The surface that this nanobody covered on its target, a PadR N-terminal domain-containing transcription regulator from Lactobacillaceae, ran from helices across neighbouring loops and strands. It was a mixed patch, with aromatic rings lying among acidic and basic side chains. All structures and binding effects described here came from computational prediction, and none was measured.

Target sequence: MKIKIPNLVLEAVVLQTLSEEELYGYVITKKIQEVIPISDSTTYPILRRLEQKGFVTTRSAIFDERTRKYYQLTKEGEAQLADAKKEWQTFVEQVNGILGE

Starting nanobody (VHH) sequence: EVQLVESGGGLVQAGGSLRLFCAASGFTSGFLDIAWLRQAPGKRREWVALIDDDDRPSYAKSVKDRFTISRDNAKNTVSLQMNSLKPEDTAIYFCAKIDFRDDGFTDSWGQGTQVTVSS

Structure prediction before any mutation:
């Protein structure tokens, strides 16, 4: 992909994957990769940042000294996702207005 | 070391069904997250489905509602029931053990089983 995806958009995409159910990083990554060619490691810094901002919470399952974190949207995360969708739509309309779409 | 062996592949007409099996040998106790992946000629390997240690399934959008992943703990196997098959489902199918970390994951998979869907 020649267009770099803005961080706001990547964050919204990650939040969107969590809109129906809690997921852990492997599944989040694989669902996004169906559509957007991101690397296997792309979502983990994003998830960490979203947790720090309070947009997701986690629960952990421990297996053989390793931790599987499941991520769930918070109410703040749902609001952020809605806001990000509005900002994206406005941006798309502005760009399309110039490009003739 | 856990070894995974896929079976159940074959030739089927579009609209048909197949059931794939993934057998684990060696160390099999504890949590096991098992995924199905597939790779068509000239394409990247893509994720198909996952079953976690609580038997919760997850599916790629392209196969949701057509494929069902399940675990049989008595037989120590994971299976993938594939219904309404399309020519686009033609691929080598691999089962994989997913080892997760806080900052990523690794996977290990078997040799695969061929599924061919004729139009």
């Amino acid at each position: 992909m020649k267009i770099k995806i803005p961080n706001l958009v990547l964050e919204a995409v990650v939040l969107q994957t969590l809109s129906e159910e809690e997921l852990y990083g492997y599944v989040i990554t694989k669902k996004i990769q169906e559509v957007i060619p991101i690397s296997d490691s792309t979502t983990y810094p994003i998830l960490r940042r979203l947790e720090q901002k309070g947009f997701v919470t986690t629960r952990s399952a421990i297996f053989d000294e390793r931790t599987r974190k499941y991520y769930q949207l918070t109410k703040e995360g749902e609001a952020q996702l809605a806001d990000a969708k509005k900002e994206w739509q406005t941006f798309v309309e502005q760009v399309n207005g110039i490009l003739g779409e | 070391e856990v070894q995974l062996v896929e079976s159940g592949g074959g030739l089927v007409q579009a609209g048909g069904s197949l059931r794939l099996f993934c057998a684990a040998s060696g160390f099999t106790s504890g949590f096991l997250d098992i995924a199905w992946l597939r790779q068509a000629p000239g394409k990247r390997r893509e994720w198909v489905a996952l079953i976690d240690d609580d038997d919760r399934p997850s599916y790629a959008k392209s196969v949701k509602d057509r494929f069902t992943i399940s675990r049989d703990n008595a037989k120590n196997t994971v299976s993938l029931q594939m219904n309404s098959l399309k020519p686009e489902d033609t691929a080598i199918y691999f089962c994989a053990k997913i080892d997760f970390r806080d900052d990523g994951f690794t996977d290990s998979w078997g040799q695969g089983t061929q599924v061919t869907v004729s139009s």

Residues were numbered sequentially along each chain, without an antibody numbering scheme. In the starting model, the binder's Ala35, Trp47, Leu50, Ile98 and Phe105 gathered around Tyr26 on a target helix. The binder's Asp33 and Asp53 formed salt bridges with Arg68 on a target strand. Each candidate was made from the template, meaning the best design so far, and was compared with it.

The first candidate, Asp102Phe in the binder's CDR3, brought a predicted loss in binding. The aspartate had only grazed target Tyr44, Thr67 and Lys69, and with phenylalanine the complex could not be modelled reliably. A bulky ring may have been hard to accommodate at this largely polar edge.

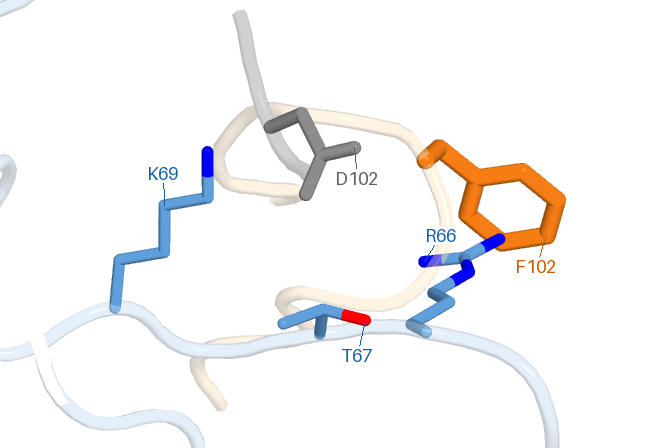
Asp102Phe overlaid on the template's pose, with the old side chain in gray, the new one in orange, and target Arg66, Thr67 and Lys69 in blue. Only one of the repeated predictions is pictured each time, with dashes for its possible hydrogen bonds; the discussion ignores those that don't recur across predictions.

Asp33Ala in CDR1 caused a large predicted loss. The aspartate had made a hydrogen bond to target Tyr24 and a salt bridge with target Arg68, neither of which a methyl group can supply. No dependable binding pose emerged for the candidate, suggesting that these polar contacts helped to anchor the nanobody.

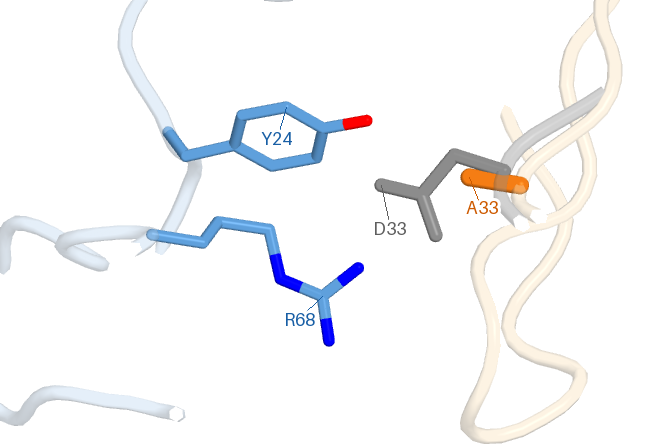
Asp33Ala overlaid on the template's pose, with target Tyr24 and Arg68.

Phe31Arg, also in CDR1, left predicted binding essentially unchanged. The phenylalanine had rested against Phe63 on a target strand, whereas arginine only brushed it. Contact between aromatic rings can look important in a model, but this one appeared dispensable. With no gain, the starting design remained the template.

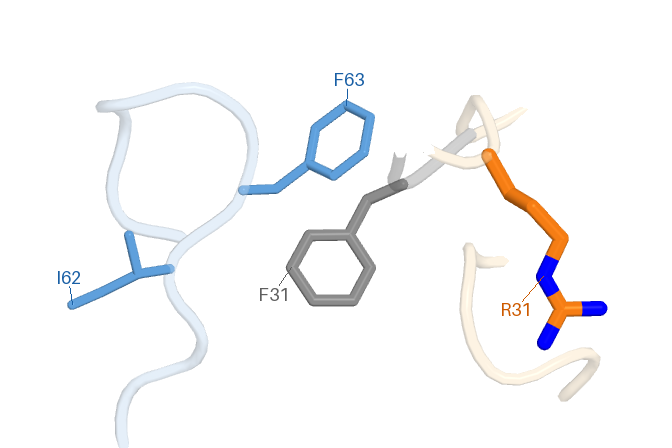
Phe31Arg beside target Ile62 and Phe63.

With Phe100Trp in CDR3, the result was a predicted loss. Phenylalanine had fitted against target Phe63, Thr67 and Arg68, while the tryptophan candidate could not be placed with confidence. The substitution preserved aromatic character, so the larger indole may simply have been the wrong shape for the space.

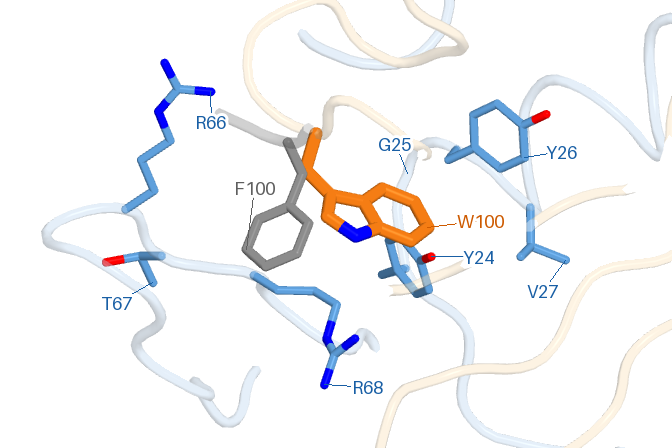
Phe100Trp overlaid on the template's pose, among target residues including Tyr24, Tyr26, Thr67 and Arg68.

Asp103Trp, further along CDR3, gave a predicted loss. The aspartate had made glancing contact with target Tyr44 and Arg48, and its replacement left the binding pose uncertain. Removing a negative charge near that arginine could have mattered, as could adding bulk, but this candidate did not separate the two effects.

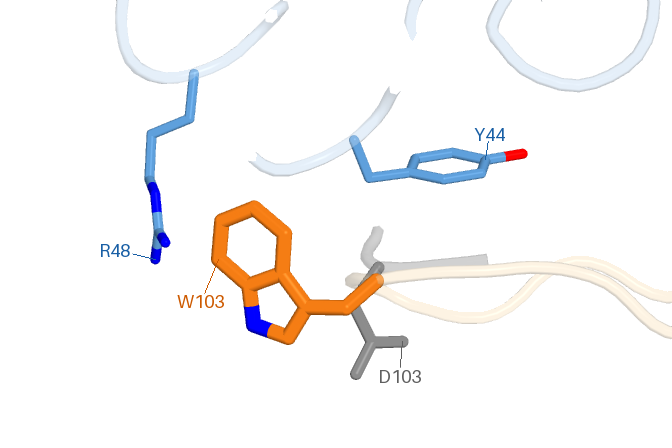
Asp103Trp with target Tyr44 and Arg48.

Ser58Asn in CDR2 produced a predicted gain. Both side chains lay against Val27 on a target helix, and asparagine may have filled the space better while staying polar. Other contacts shifted as well. The binder's Asp52 moved its hydrogen bond from target Tyr70 to Tyr24, and target Lys31 lost its packing with binder Trp47 and its backbone hydrogen bond with binder Tyr59. No single contact clearly accounted for the gain. This candidate became the template.

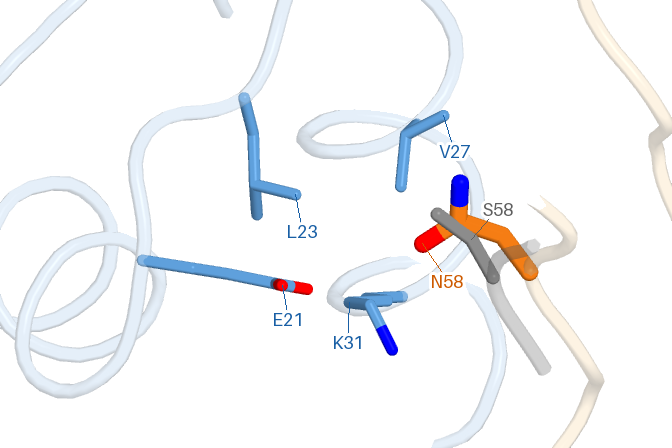
Ser58Asn with target Glu21, Leu23, Val27 and Lys31.

On that template, Asp102Val in CDR3 led to a predicted loss. Aspartate had lightly touched target Tyr44 and Arg48, but valine found no lasting partner, and the hydrogen bond from binder Asp52 switched back from target Tyr24 to Tyr70. Since both valine and phenylalanine had fared poorly here, the loss of charge or polarity seemed a likelier cause than size alone.

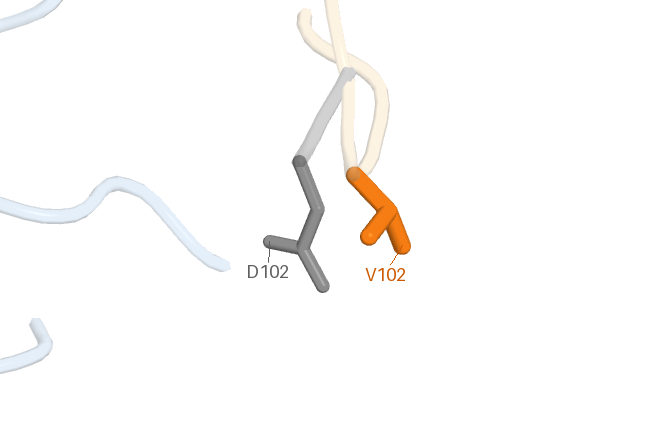
Asp102Val, with no target residue close enough to be drawn.

Phe31Asn in CDR1 yielded a predicted gain. In this template the phenylalanine no longer held a steady contact with the target, and asparagine only just reached target Arg66. Elsewhere, binder Arg44 gained a hydrogen bond to the backbone of target Gln33, and binder Arg56 gained one to target Tyr70. Binder Leu32 left target Phe63, and binder Asp99 lost a salt bridge with target Arg66. A small polar group may have suited this fringe better than an idle ring, although arginine's earlier neutral result suggested that polarity alone was not enough. Asn31 was carried forward with Asn58.

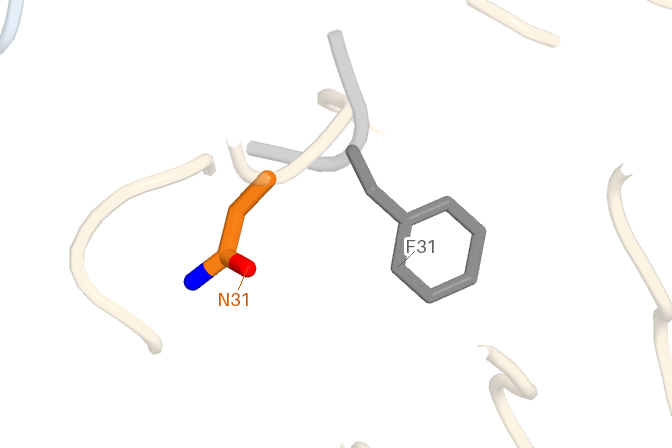
Phe31Asn, with no target residue near enough to appear.

A large predicted loss followed Asp54Asn in CDR2. In the template, this aspartate formed a salt bridge with target Arg68. Asparagine kept no stable target contact, and binder Asp52 also stopped resting against that arginine. Because the two side chains are nearly identical in size, the comparison pointed to the negative charge as the important feature.

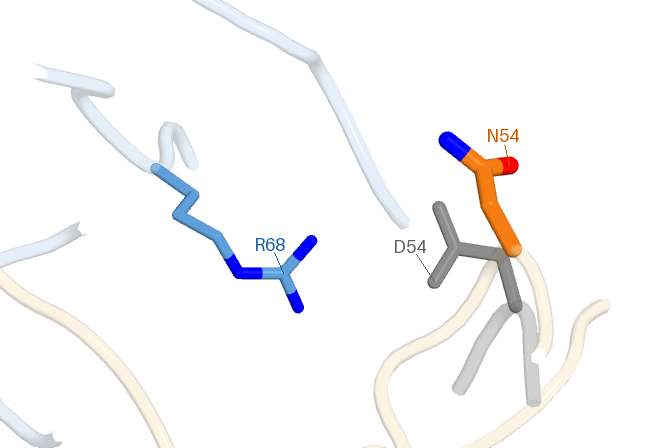
Asp54Asn beside target Arg68.

Asp52Glu, in the same loop, also resulted in a large predicted loss. The aspartate had hydrogen-bonded to target Tyr24 and lain against target Arg68, whereas glutamate gave no trustworthy model of the complex. Here the charge was retained and the side chain grew by one methylene group, which implied that exact placement of the carboxylate mattered.

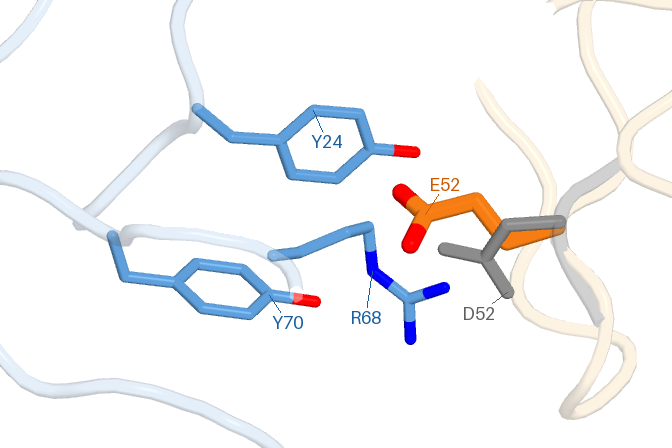
Asp52Glu overlaid on the template's pose, with target Tyr24, Arg68 and Tyr70.

The candidate carrying Arg101Val in CDR3 showed a predicted loss. Arginine had only skimmed target Tyr44, and valine made no persistent contact, while binder Asp103 actually gained a salt bridge with target Arg48. These contacts did not explain the loss, though a β-branched residue might have altered the loop's preferred shape.

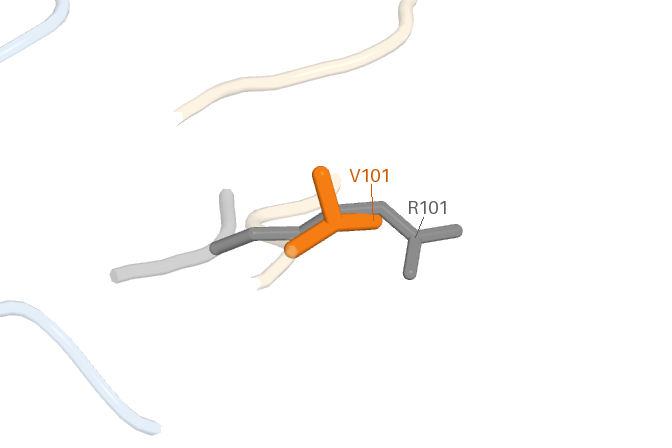
Arg101Val, with no target residue within drawing range.

Asp52Lys in CDR2 incurred a large predicted loss. It removed the carboxylate that had engaged target Tyr24 and Arg68, and no convincing pose was found. A positive charge near the arginine was probably unfavorable. Taken with the glutamate result, this suggested that the position needed a short side chain, most likely an acidic one.

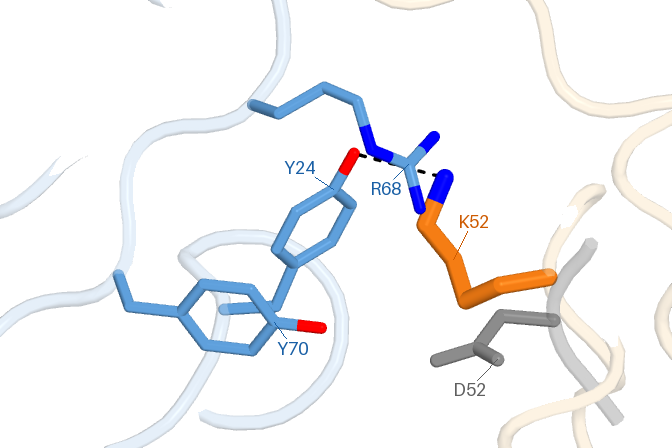
Asp52Lys with target Tyr24, Arg68 and Tyr70.

Asp107Glu in CDR3 delivered a predicted gain. Aspartate had made no regular contact with the target, but glutamate formed a salt bridge with target Lys30 and both hydrogen-bonded to and leaned against target Tyr26. Binder Phe105 also picked up target Thr29, while binder Arg44 lost its hydrogen bond to target Gln33. The extra reach apparently outweighed that loss and the approach to the like-charged target Asp40. The same lengthening that had been costly at binder position 52, where aspartate already met its partners, seemed here to close a gap. Glu107 joined the template.

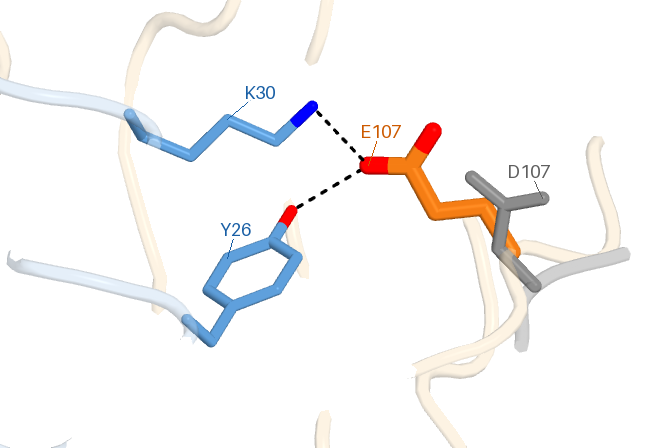
Asp107Glu with target Tyr26 and Lys30.

For Gly104Pro in CDR3, the prediction was a loss. Glycine had scarcely met target Tyr44, whereas proline pressed against target Asp40, Ser41 and Tyr44. However, the hydrogen bond between binder Asp52 and target Tyr24 disappeared. Proline restricts the backbone far more than glycine does, so the added local contact may have come at the expense of the wider fit.

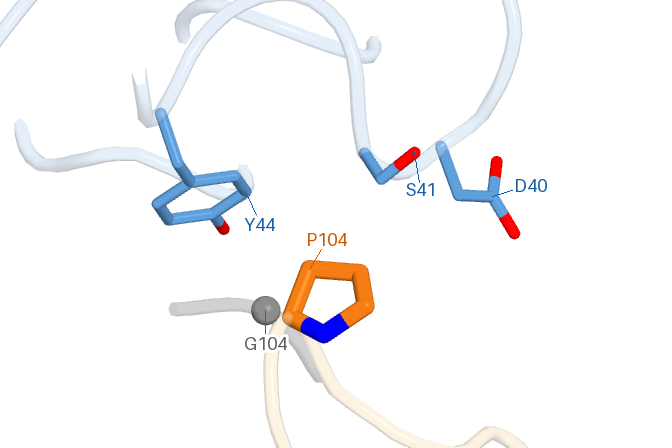
Gly104Pro with target Asp40, Ser41 and Tyr44.

Ile34Met in CDR1 registered a predicted loss. Neither side chain consistently touched the target, yet binder Asp33 replaced Asp52 as the hydrogen-bond partner of target Tyr24, and binder Leu50 lost its packing on that ring. This position usually points into the nanobody's core, so the effect was probably passed on through small shifts in its neighbours.

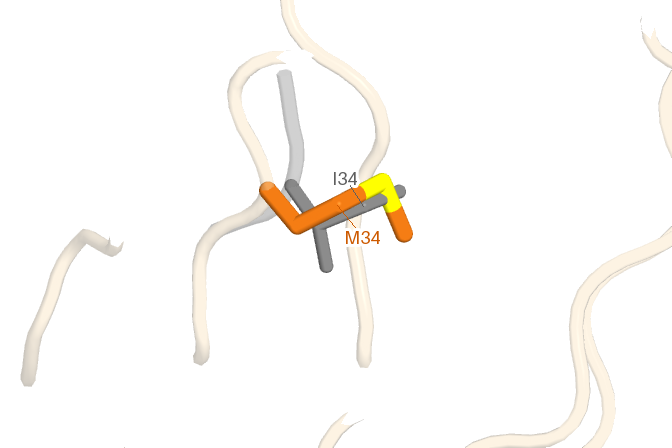
Ile34Met, with no target residue close enough to be shown.

Glu107Lys in CDR3 came with a large predicted loss. The glutamate's contacts with target Tyr26 vanished, and its salt bridge with target Lys30 gave way to a pairing of positive charges. Binder Asp52 lost its hydrogen bond to target Tyr24, and binder Ser62 lost its hydrogen bonding to target Glu34. A new hydrogen bond from binder Arg56 to the backbone of target Glu22 did not compensate. Set beside aspartate and glutamate, lysine suggested that reach helped here only with a complementary charge.

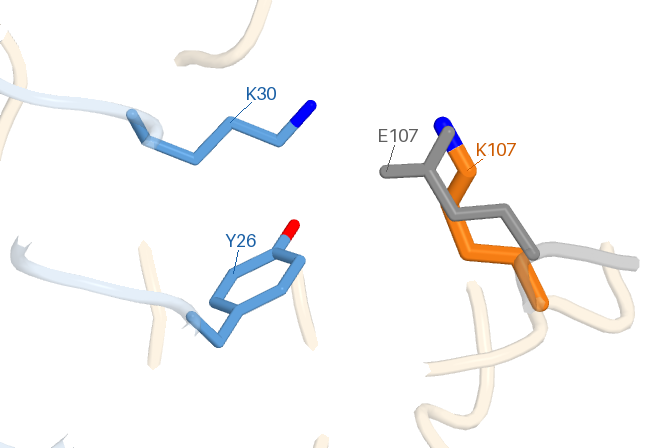
Glu107Lys with target Tyr26 and Lys30.

The best design overall was Phe31Asn/Ser58Asn/Asp107Glu, which showed a large predicted gain over the starting nanobody and had a confidently modelled interface.

Final sequence: EVQLVESGGGLVQAGGSLRLFCAASGFTSGNLDIAWLRQAPGKRREWVALIDDDDRPNYAKSVKDRFTISRDNAKNTVSLQMNSLKPEDTAIYFCAKIDFRDDGFTESWGQGTQVTVSS

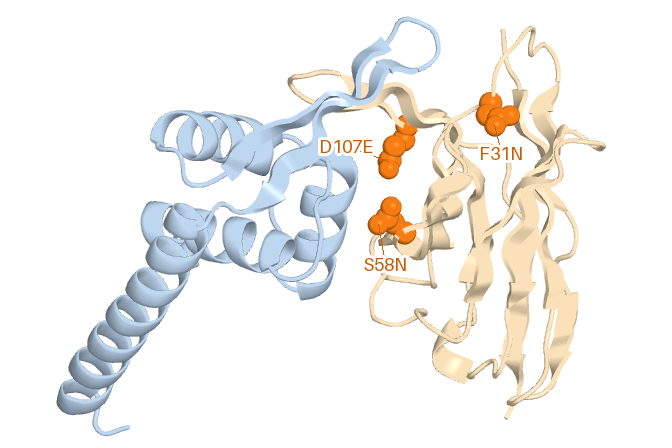
The whole final complex, with the target in pale blue, the binder in pale orange and the side chains of Phe31Asn/Ser58Asn/Asp107Glu as orange spheres.

Against this target, the predictions favored a binder that surrounded target Arg68 with short acidic side chains. Binder Asp33, Asp53 and Asp54 formed salt bridges with it, while Asp52 lay alongside and hydrogen-bonded to target Tyr24. Around target Tyr26, the final model relied on aromatic and aliphatic packing from binder Trp47, Leu50, Ile98, Phe100 and Phe105, although only Phe100 among these was varied. Beside that cluster, the predictions preferred glutamate at binder position 107, an acid long enough to reach target Tyr26 and Lys30. They also preferred asparagine at binder positions 31 and 58, for less certain reasons.

The predictions disfavored removing the binder's charge at positions 33 or 54, lengthening Asp52, and placing lysine at 52 or 107. They also argued against enlarging Phe100, putting hydrophobic residues at 101 to 103, stiffening Gly104 with proline and exchanging Ile34 for methionine, even though most of these binder positions had little direct contact with the target.